# A nanobody against an Erythrobacteraceae integron protein

The target is an integron protein from Erythrobacteraceae, possibly a single domain of it. The site is a patch of strands and adjoining loops that mixes hydrophobic side chains, acidic side chains and exposed backbone. The binder is a 126-residue nanobody (VHH), numbered sequentially along its chain and not by an antibody scheme.

Target sequence: MARLTFLLIAAGLSLSACSGDASDRDSAGGPTARTLPEVAAQPVRIGFDGPRFDACAGYGVVTNLNPRGDNYLSVRAAPNGNAEEIDRLGPNKGVSMCQQVGNWIGVVYAEEGEEGEGIDRCGTGSPVPNVRVYEGPCKSGWVNENFVELVAG

Starting nanobody: QVQLVESGGGLVQAGGSLRLSCAASGRTKSIRSMGWFRQAPGKEREIVGAIRWLGSAAYYADSVRGRVTISRDYAQNTVYLQMNSLKPEDTAVYYCAADTVSDNFIVTAEEDYDYWGQGTQVTVSS

Here is the predicted structure of the unmutated complex.
């Protein structure tokens, strides 16, 4: 009596095999699992103006936020709206504007709570010998260009 | 969706100076490079110089190197061409142009510029 496990086998096999693997039935549903955030991170590059100029030529501030909505600007790991959000910036946060990719700006900025958020803290107000990935002490990532206002060049 | 309007052209004596202005409006955040071109009578249009909008790098054609400077005013979305030591050979229609595609580098070829002003006449008398 207690060894009659055939009912458990039938239930277990039916459930495990059907929903996940029924690709024909789920031809519209199956793809959603593959559209998850697999957008690879893309580091910000600096030095596009060459070795005689600052590594990041632009300086901007966060603007155009909705104060009655989220009131922050997402920083993304890649220049893509589907990329992982890696940080959030408040209104008027200052950022170095270092790279353009379509509608996305690669930015470098000091952490919140750091006094004197000058460009030189991050090394972006000084030359680099060639175009390279930013590997300095500050944070970097990608923001939509509509939410950053260029204030100095 | 970018509009460009040149101004500041006119008649000037050889050895004189002139500053041209190019005011941009519309989708100005899309601008990557700004260029100045000129077309003398009977000649093909040629680049004078160009700058990146986000950046400090500039290009100048050899025929004008050392006599012209391009500068910009971010608040006014305006680019300037300062021309000094003008020669009769500088007589041309001067055009402002914008590149909205080339993300990080100056473009210098005419065909890479998407939007154009109507031009302003510069005449250098001897």
């Amino acid at each position: 009596m207690a060894r009659l496990t055939f009912l458990l086998i039938a239930a277990g096999l039916s459930l495990s095999a059907c929903s996940g693997d029924a690709s024909d039935r789920d031809s519209a549903g199956g793809p959603t699992a593959r559209t998850l955030p697999e957008v690879a991170a893309q580091p910000v590059r600096i030095g596009f103006d060459g070795p005689r100029f600052d590594a990041c030529a632009g300086y901007g501030v966060v603007t155009n936020l909705n104060p009655r909505g989220d009131n922050y600007l997402s920083v993304r790991a890649a220049p893509n709206g589907n990329a992982e959000e890696i940080d959030r910036l408040g209104p008027n946060k200052g950022v170095s504007m270092c790279q353009q990719v379509g509608n996305w700006i690669g930015v470098v900025y000091a952490e919140e709570g750091e006094e004197g958020e000058g460009i030189d803290r991050c090394g972006t107000g000084s030359p680099v010998p060639n175009v390279r990935v930013y590997e300095g002490p500050c944070k970097s990532g990608w923001v939509n260009e509509n939410f950053v206002e260029l204030v100095a060049g | 969706q970018v509009q460009l309007v040149e101004s500041g052209g006119g008649l000037v004596q050889a050895g004189g100076s002139l500053r041209l202005s190019c005011a941009a409006s519309g989708r100005t955040k899309s601008i990557r490079s700004m260029g100045w071109f000129r077309q003398a009578p009977g000649k093909e249009r040629e680049i004078v110089g160009a700058i990146r909008w986000l950046g400090s790098a500039a290009y100048y054609a050899d025929s004008v190197r050392g006599r012209v400077t391009i500068s910009r005013d971010y608040a006014q979305n305006t680019v300037y061409l300062q021309m000094n030591s003008l020669k009769p050979e500088d007589t041309a229609v001067y055009y402002c142009a914008a590149d909205t595609v080339s993300d990080n580098f100056i473009v210098t070829a005419e065909e890479d510029y998407d939007y154009w002003g109507q031009g302003t006449q510069v005449t250098v008398s001897s």

At the start, the binder's CDR1 reaches target Q100, G102, N146 and V148. CDR2 lies against target D49, F53 and M97, with a salt bridge from binder R52 to D49. CDR3 meets target F48 and the Q100 to G102 stretch, and framework residue Y74 rests on target L150 and G153.

Every structure here is computed, and every change in binding is a model's judgment of the interface, not a measurement. Each mutant carries one swap and is compared with the template, meaning the best design up to that point.

## The three CDRs around target F48, M97 and Q100

In terms of binding the target, G to P at position 55 is predicted to make the binder far inferior to the template. This CDR2 glycine only grazes target D49 and A57, and with proline the model cannot settle on a placement for the binder. Glycine allows backbone angles that proline's ring forbids, so the swap may distort the loop or crowd its approach to the target.

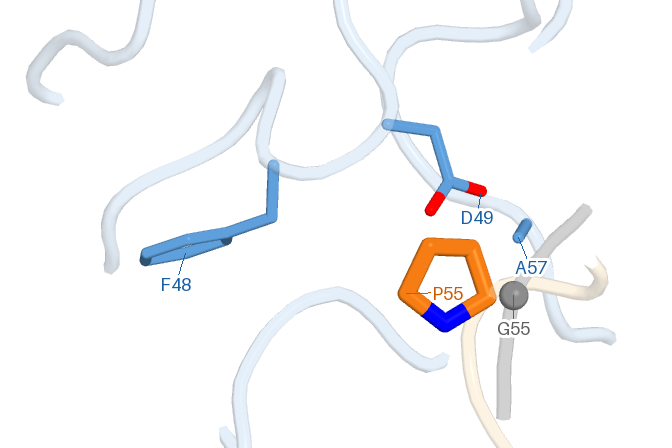
G to P at position 55, laid onto the template's pose near target F48, D49 and A57, with the old side chain gray, the new one orange and target residues blue. Throughout, dashed lines are the polar contacts of just the one model drawn; only those that persist from model to model count as bonds in the text.

Against the target, the mutant with F to P at position 105 performs worse than the template in the prediction. The CDR3 phenylalanine rests against target F48, while proline makes no lasting contact. The lost aromatic contact may contribute, but proline also removes a backbone NH and constrains the loop beside binder D103 and N104, which both hydrogen-bond to the target.

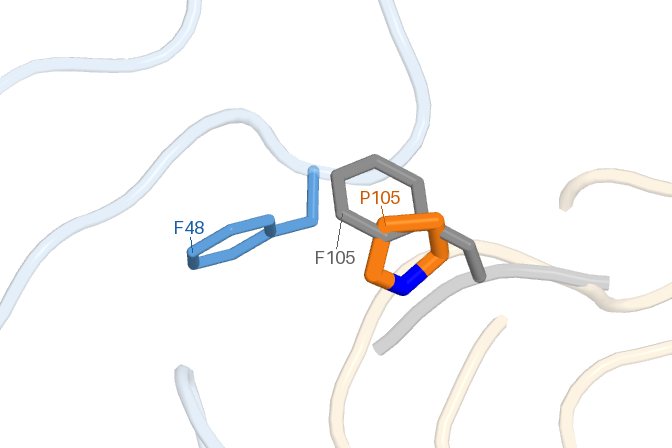
F to P at position 105, with target F48.

Swapping L to K at position 54 gives a large loss in predicted affinity. The CDR2 leucine sits against target M97, and the lysine mutant has no reliable modelled arrangement. Leucine and methionine make a natural hydrophobic pair, and a charged amine probably pays too much to shed its water in that spot.

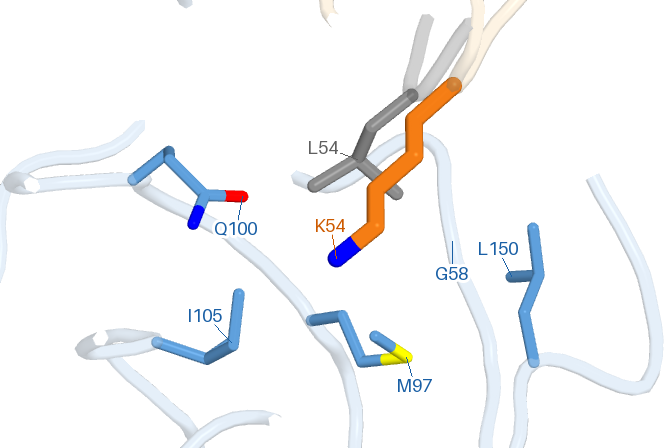
L to K at position 54, laid onto the template's pose near target G58, M97, Q100, I105 and L150.

With R to Y at position 32, predicted binding goes down. The CDR1 arginine lies along target Q100 and hydrogen-bonds to the backbone of G102, whereas tyrosine only brushes Q100, V101 and G102.

The binder also moves. Its K29 and I31 gain backbone hydrogen bonds to target Q100, and K29 forms a salt bridge with target E145, but binder D103 loses its hold on target Q100 through G102. A rigid ring seems a poor substitute for arginine's long, flexible hydrogen-bond donor, and the new contacts evidently do not compensate.

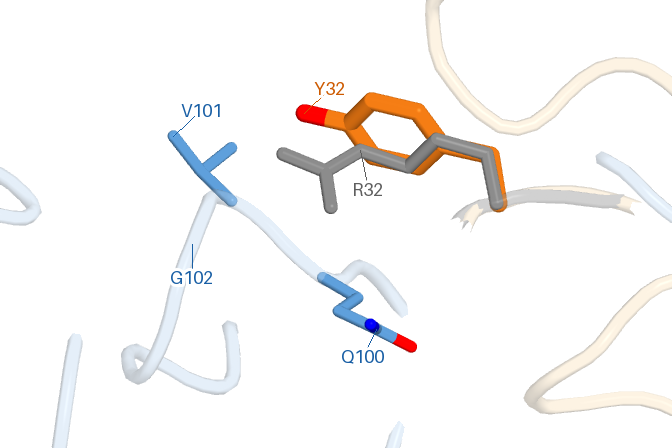
R to Y at position 32, with the old binder laid onto the new pose near target Q100, V101 and G102.

The call for S to A at position 56 is that predicted binding is up. Serine and alanine make the same CDR2 contacts, a backbone hydrogen bond to target D49 and packing against target F53. Neither needs the hydroxyl, and a plain methyl group may suit the aromatic neighbor better.

Nearby, binder A57 gains a backbone hydrogen bond to target D49, and binder L54 and N104 reach target Q99, which suggests a closer fit overall. This mutant becomes the template.

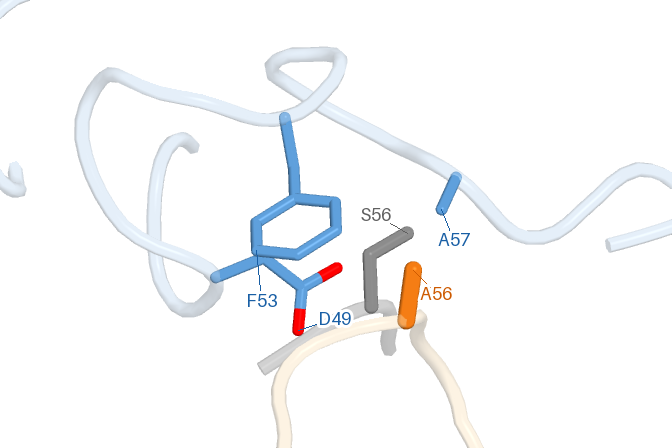
S to A at position 56, with the old binder laid onto the new pose near target D49, F53 and A57.

## CDR3 and the CDR2 turn, facing target F48 and D49

For binding, F to V at position 105 is expected to make the binder superior to the template. In this template the phenylalanine no longer holds a consistent contact with the target, and valine has none either. The only other change is that binder L54 loses target Q99, so the contacts do not explain the gain.

Since valine succeeds without an aromatic ring, the earlier proline result may owe more to backbone constraint, though the two swaps are made on different templates. V105 is carried forward alongside A56.

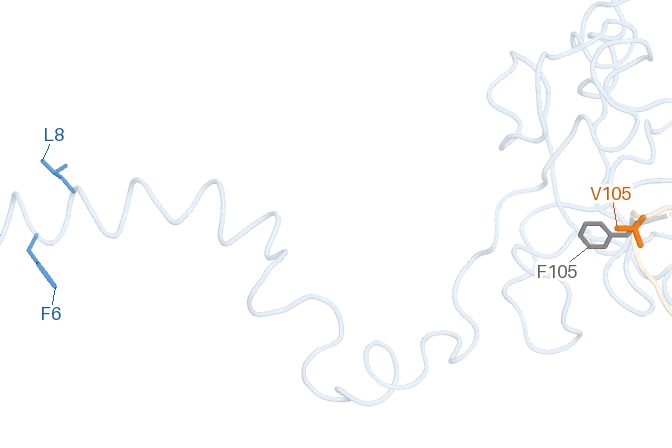
F to V at position 105, with target F6 and L8.

The mutant with G to Y at position 55 performs far worse than the template in the model. Where glycine hardly meets the target, tyrosine lies against target F48, D49 and Q99 and hydrogen-bonds to the backbone of Q100.

The binder is displaced, however. Its R32 gains a hydrogen bond to target N103 and its L54 regains target Q99, while its K29 loses target N146 and its N104 loses the packing against target Q100. The ring appears to make room for itself at the expense of the wider fit, so added contacts alone are a poor guide.

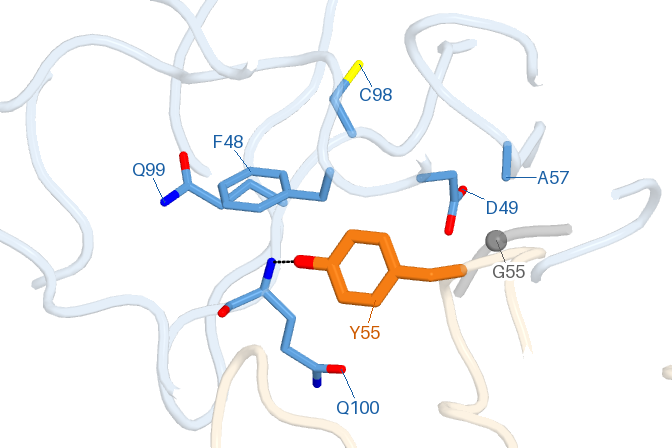
G to Y at position 55, with target F48, D49, A57, C98, Q99 and Q100.

Swapping N to E at position 104 brings a large loss in computed affinity. The CDR3 asparagine nestles against target F48, Q99 and Q100 and hydrogen-bonds to the Q100 backbone. With glutamate, the model finds no convincing complex. The longer side chain is negatively charged and has no amide NH to donate, and either difference could spoil a close polar fit.

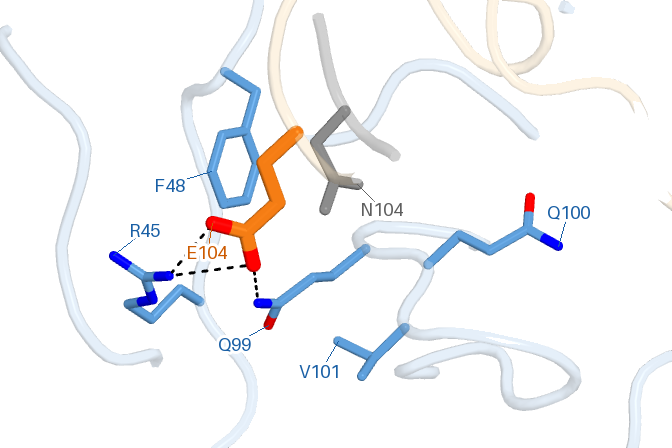
N to E at position 104, with target R45, F48, Q99, Q100 and V101.

With G to R at position 55, predicted binding falls steeply. Glycine's light touch on target D49 and A57 gives way to a binder that cannot be placed with confidence. A positive charge near D49 looks attractive on paper, but the likely obstacle is again a lack of room or of backbone freedom.

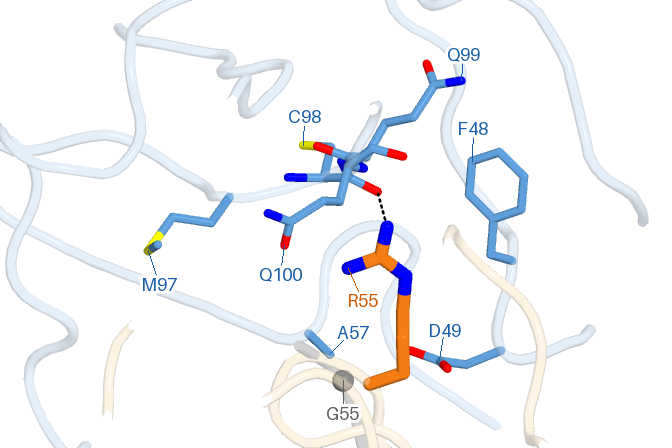
G to R at position 55, with target F48, D49, A57, M97, C98, Q99 and Q100.

For G to V at position 55, the computed call is that binding is sharply down. Even this modest side chain, replacing glycine beside target D49 and A57, leaves no dependable bound arrangement. Proline, tyrosine, arginine and valine differ widely in chemistry, so their shared outcome suggests that the turn relies on having no side chain here.

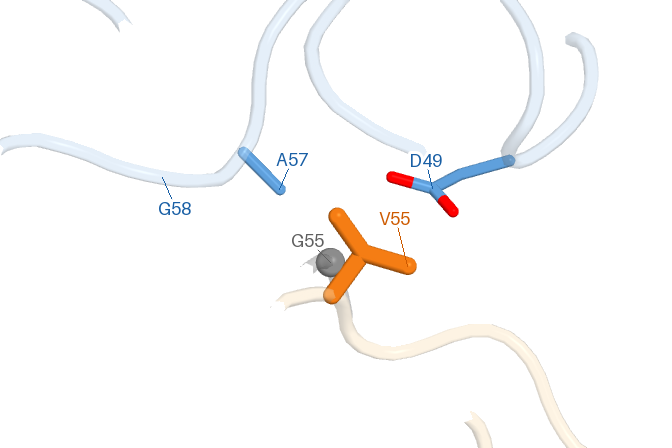
G to V at position 55, with target D49, A57 and G58.

## CDR1 and CDR3 along target E145, E149 and Q100

In binding terms, K to A at position 29 is predicted to leave the binder inferior to the template. The CDR1 lysine lies against target N146, hydrogen-bonds to the backbone of V148 and, in this template, forms a salt bridge with E149. Alanine gives these up and only rests against target E145.

Binder R27 picks up a salt bridge with E145, and binder L54 gains target Q100 and I105, without making up the loss. This acidic edge probably favors a long, positive side chain at position 29.

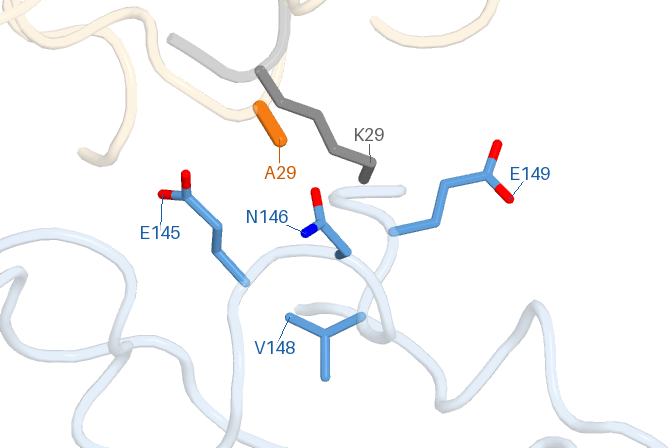
K to A at position 29, with target E145, N146, V148 and E149.

Against the target, N to D at position 104 gives a mutant modelled to perform far worse than the template. Aspartate keeps asparagine's contact with target F48 and a hydrogen bond to the Q100 backbone, and it hydrogen-bonds to Q99. The packing against Q99 and Q100 is lost, though, and the binder sits differently.

Because the two side chains are nearly the same size, extra length cannot be the whole reason for the glutamate result. A neutral amide probably suits this spot better than a carboxylate.

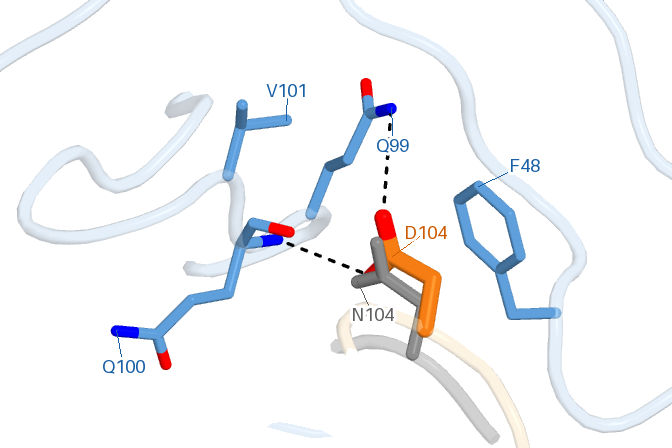
N to D at position 104, with target F48, Q99, Q100 and V101.

Swapping N to Y at position 104 yields a large drop in predicted affinity. Asparagine's fit against target F48, Q99 and Q100 is replaced by a complex the model cannot resolve with confidence. Tyrosine is uncharged, so neutrality is not enough. Together, the swaps here suggest that both the compact size and the amide matter.

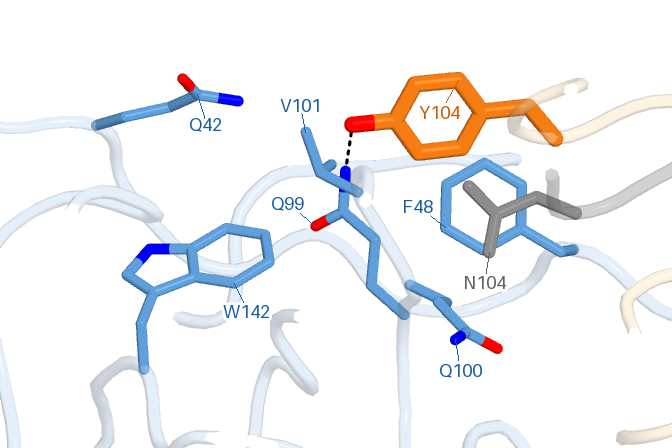
N to Y at position 104, with target Q42, F48, Q99, Q100, V101 and W142.

## CDR1 and CDR2 on either side of target Q100

With R to K at position 32, expected binding goes down. In this template the arginine forms a salt bridge with target E145, in addition to lying along Q100 and bonding to the G102 backbone. Lysine keeps only the bond to G102, while binder K29 gains contact with target E145 and binder L54 with target Q100.

Charge alone is apparently insufficient. Arginine's broad guanidinium group can serve several partners at once, which neither lysine nor tyrosine reproduces.

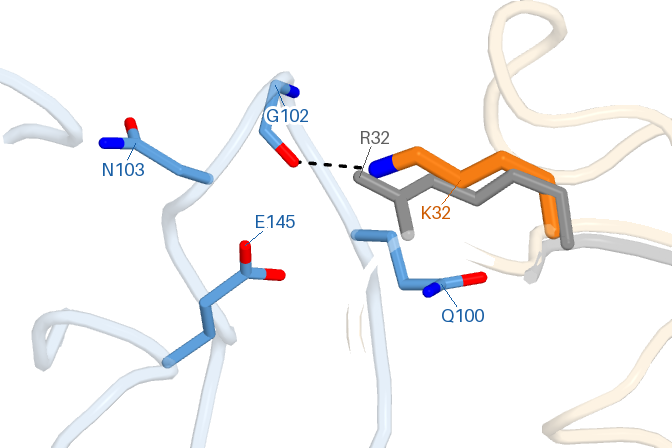
R to K at position 32, with target Q100, G102, N103 and E145.

The call for W to R at position 53 is that modelled binding is up. This CDR2 tryptophan only skims target L150, and arginine is similarly loose against target M97, Q100 and L150. Binder Y74 gains contact with target V151, while binder K29 loses its hydrogen bond to target V148 and binder A57 loses its bond to target D49.

These contacts offer no clear explanation, although a flexible polar side chain may suit the position better than a bulky, underused ring. The swap is kept.

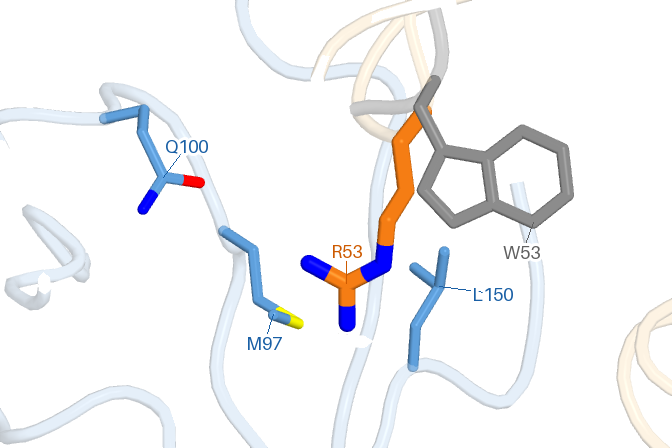
W to R at position 53, with target M97, Q100 and L150.

## The assembled interface

The best design combines W to R at position 53, S to A at position 56 and F to V at position 105. It is predicted to bind far better than the starting nanobody, and its interface is modelled with confidence.

Final nanobody: QVQLVESGGGLVQAGGSLRLSCAASGRTKSIRSMGWFRQAPGKEREIVGAIRRLGAAAYYADSVRGRVTISRDYAQNTVYLQMNSLKPEDTAVYYCAADTVSDNVIVTAEEDYDYWGQGTQVTVSS

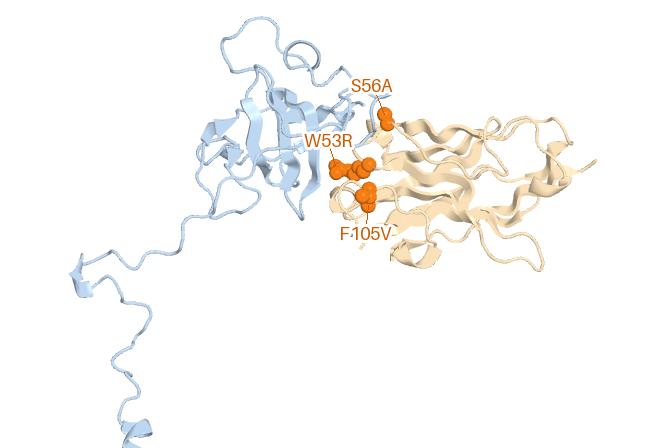
The whole final complex, with the target pale blue, the binder pale orange and the side chains that differ from the start as orange spheres.

## What the target wants

The predictions favor long, positive CDR1 side chains against the target's acidic edge. Binder K29 pairs with target E149, and binder R32 spans target Q100, G102 and E145. Alanine at position 29, and lysine or tyrosine at 32, are best avoided.

In CDR2, they favor hydrophobic L54 against target M97 and L150, glycine at position 55, and small, nonpolar A56 beside target F53 with its backbone bonded to D49. Lysine at 54 and every replacement tried at 55 carry large predicted losses.

In CDR3, they favor the compact, neutral amide of N104 against target F48 and Q100, and reject both acids and tyrosine there. Binder R52 on target D49, binder D103 on target Q100 through G102, and binder Y74 on target L150 through G153 also form part of the modelled interface, but no swap tests them.

The room for change appears to lie beside these anchors. At binder positions 53 and 105, the predictions prefer arginine and valine respectively to aromatic rings that make little contact, while proline at 105 is disfavored.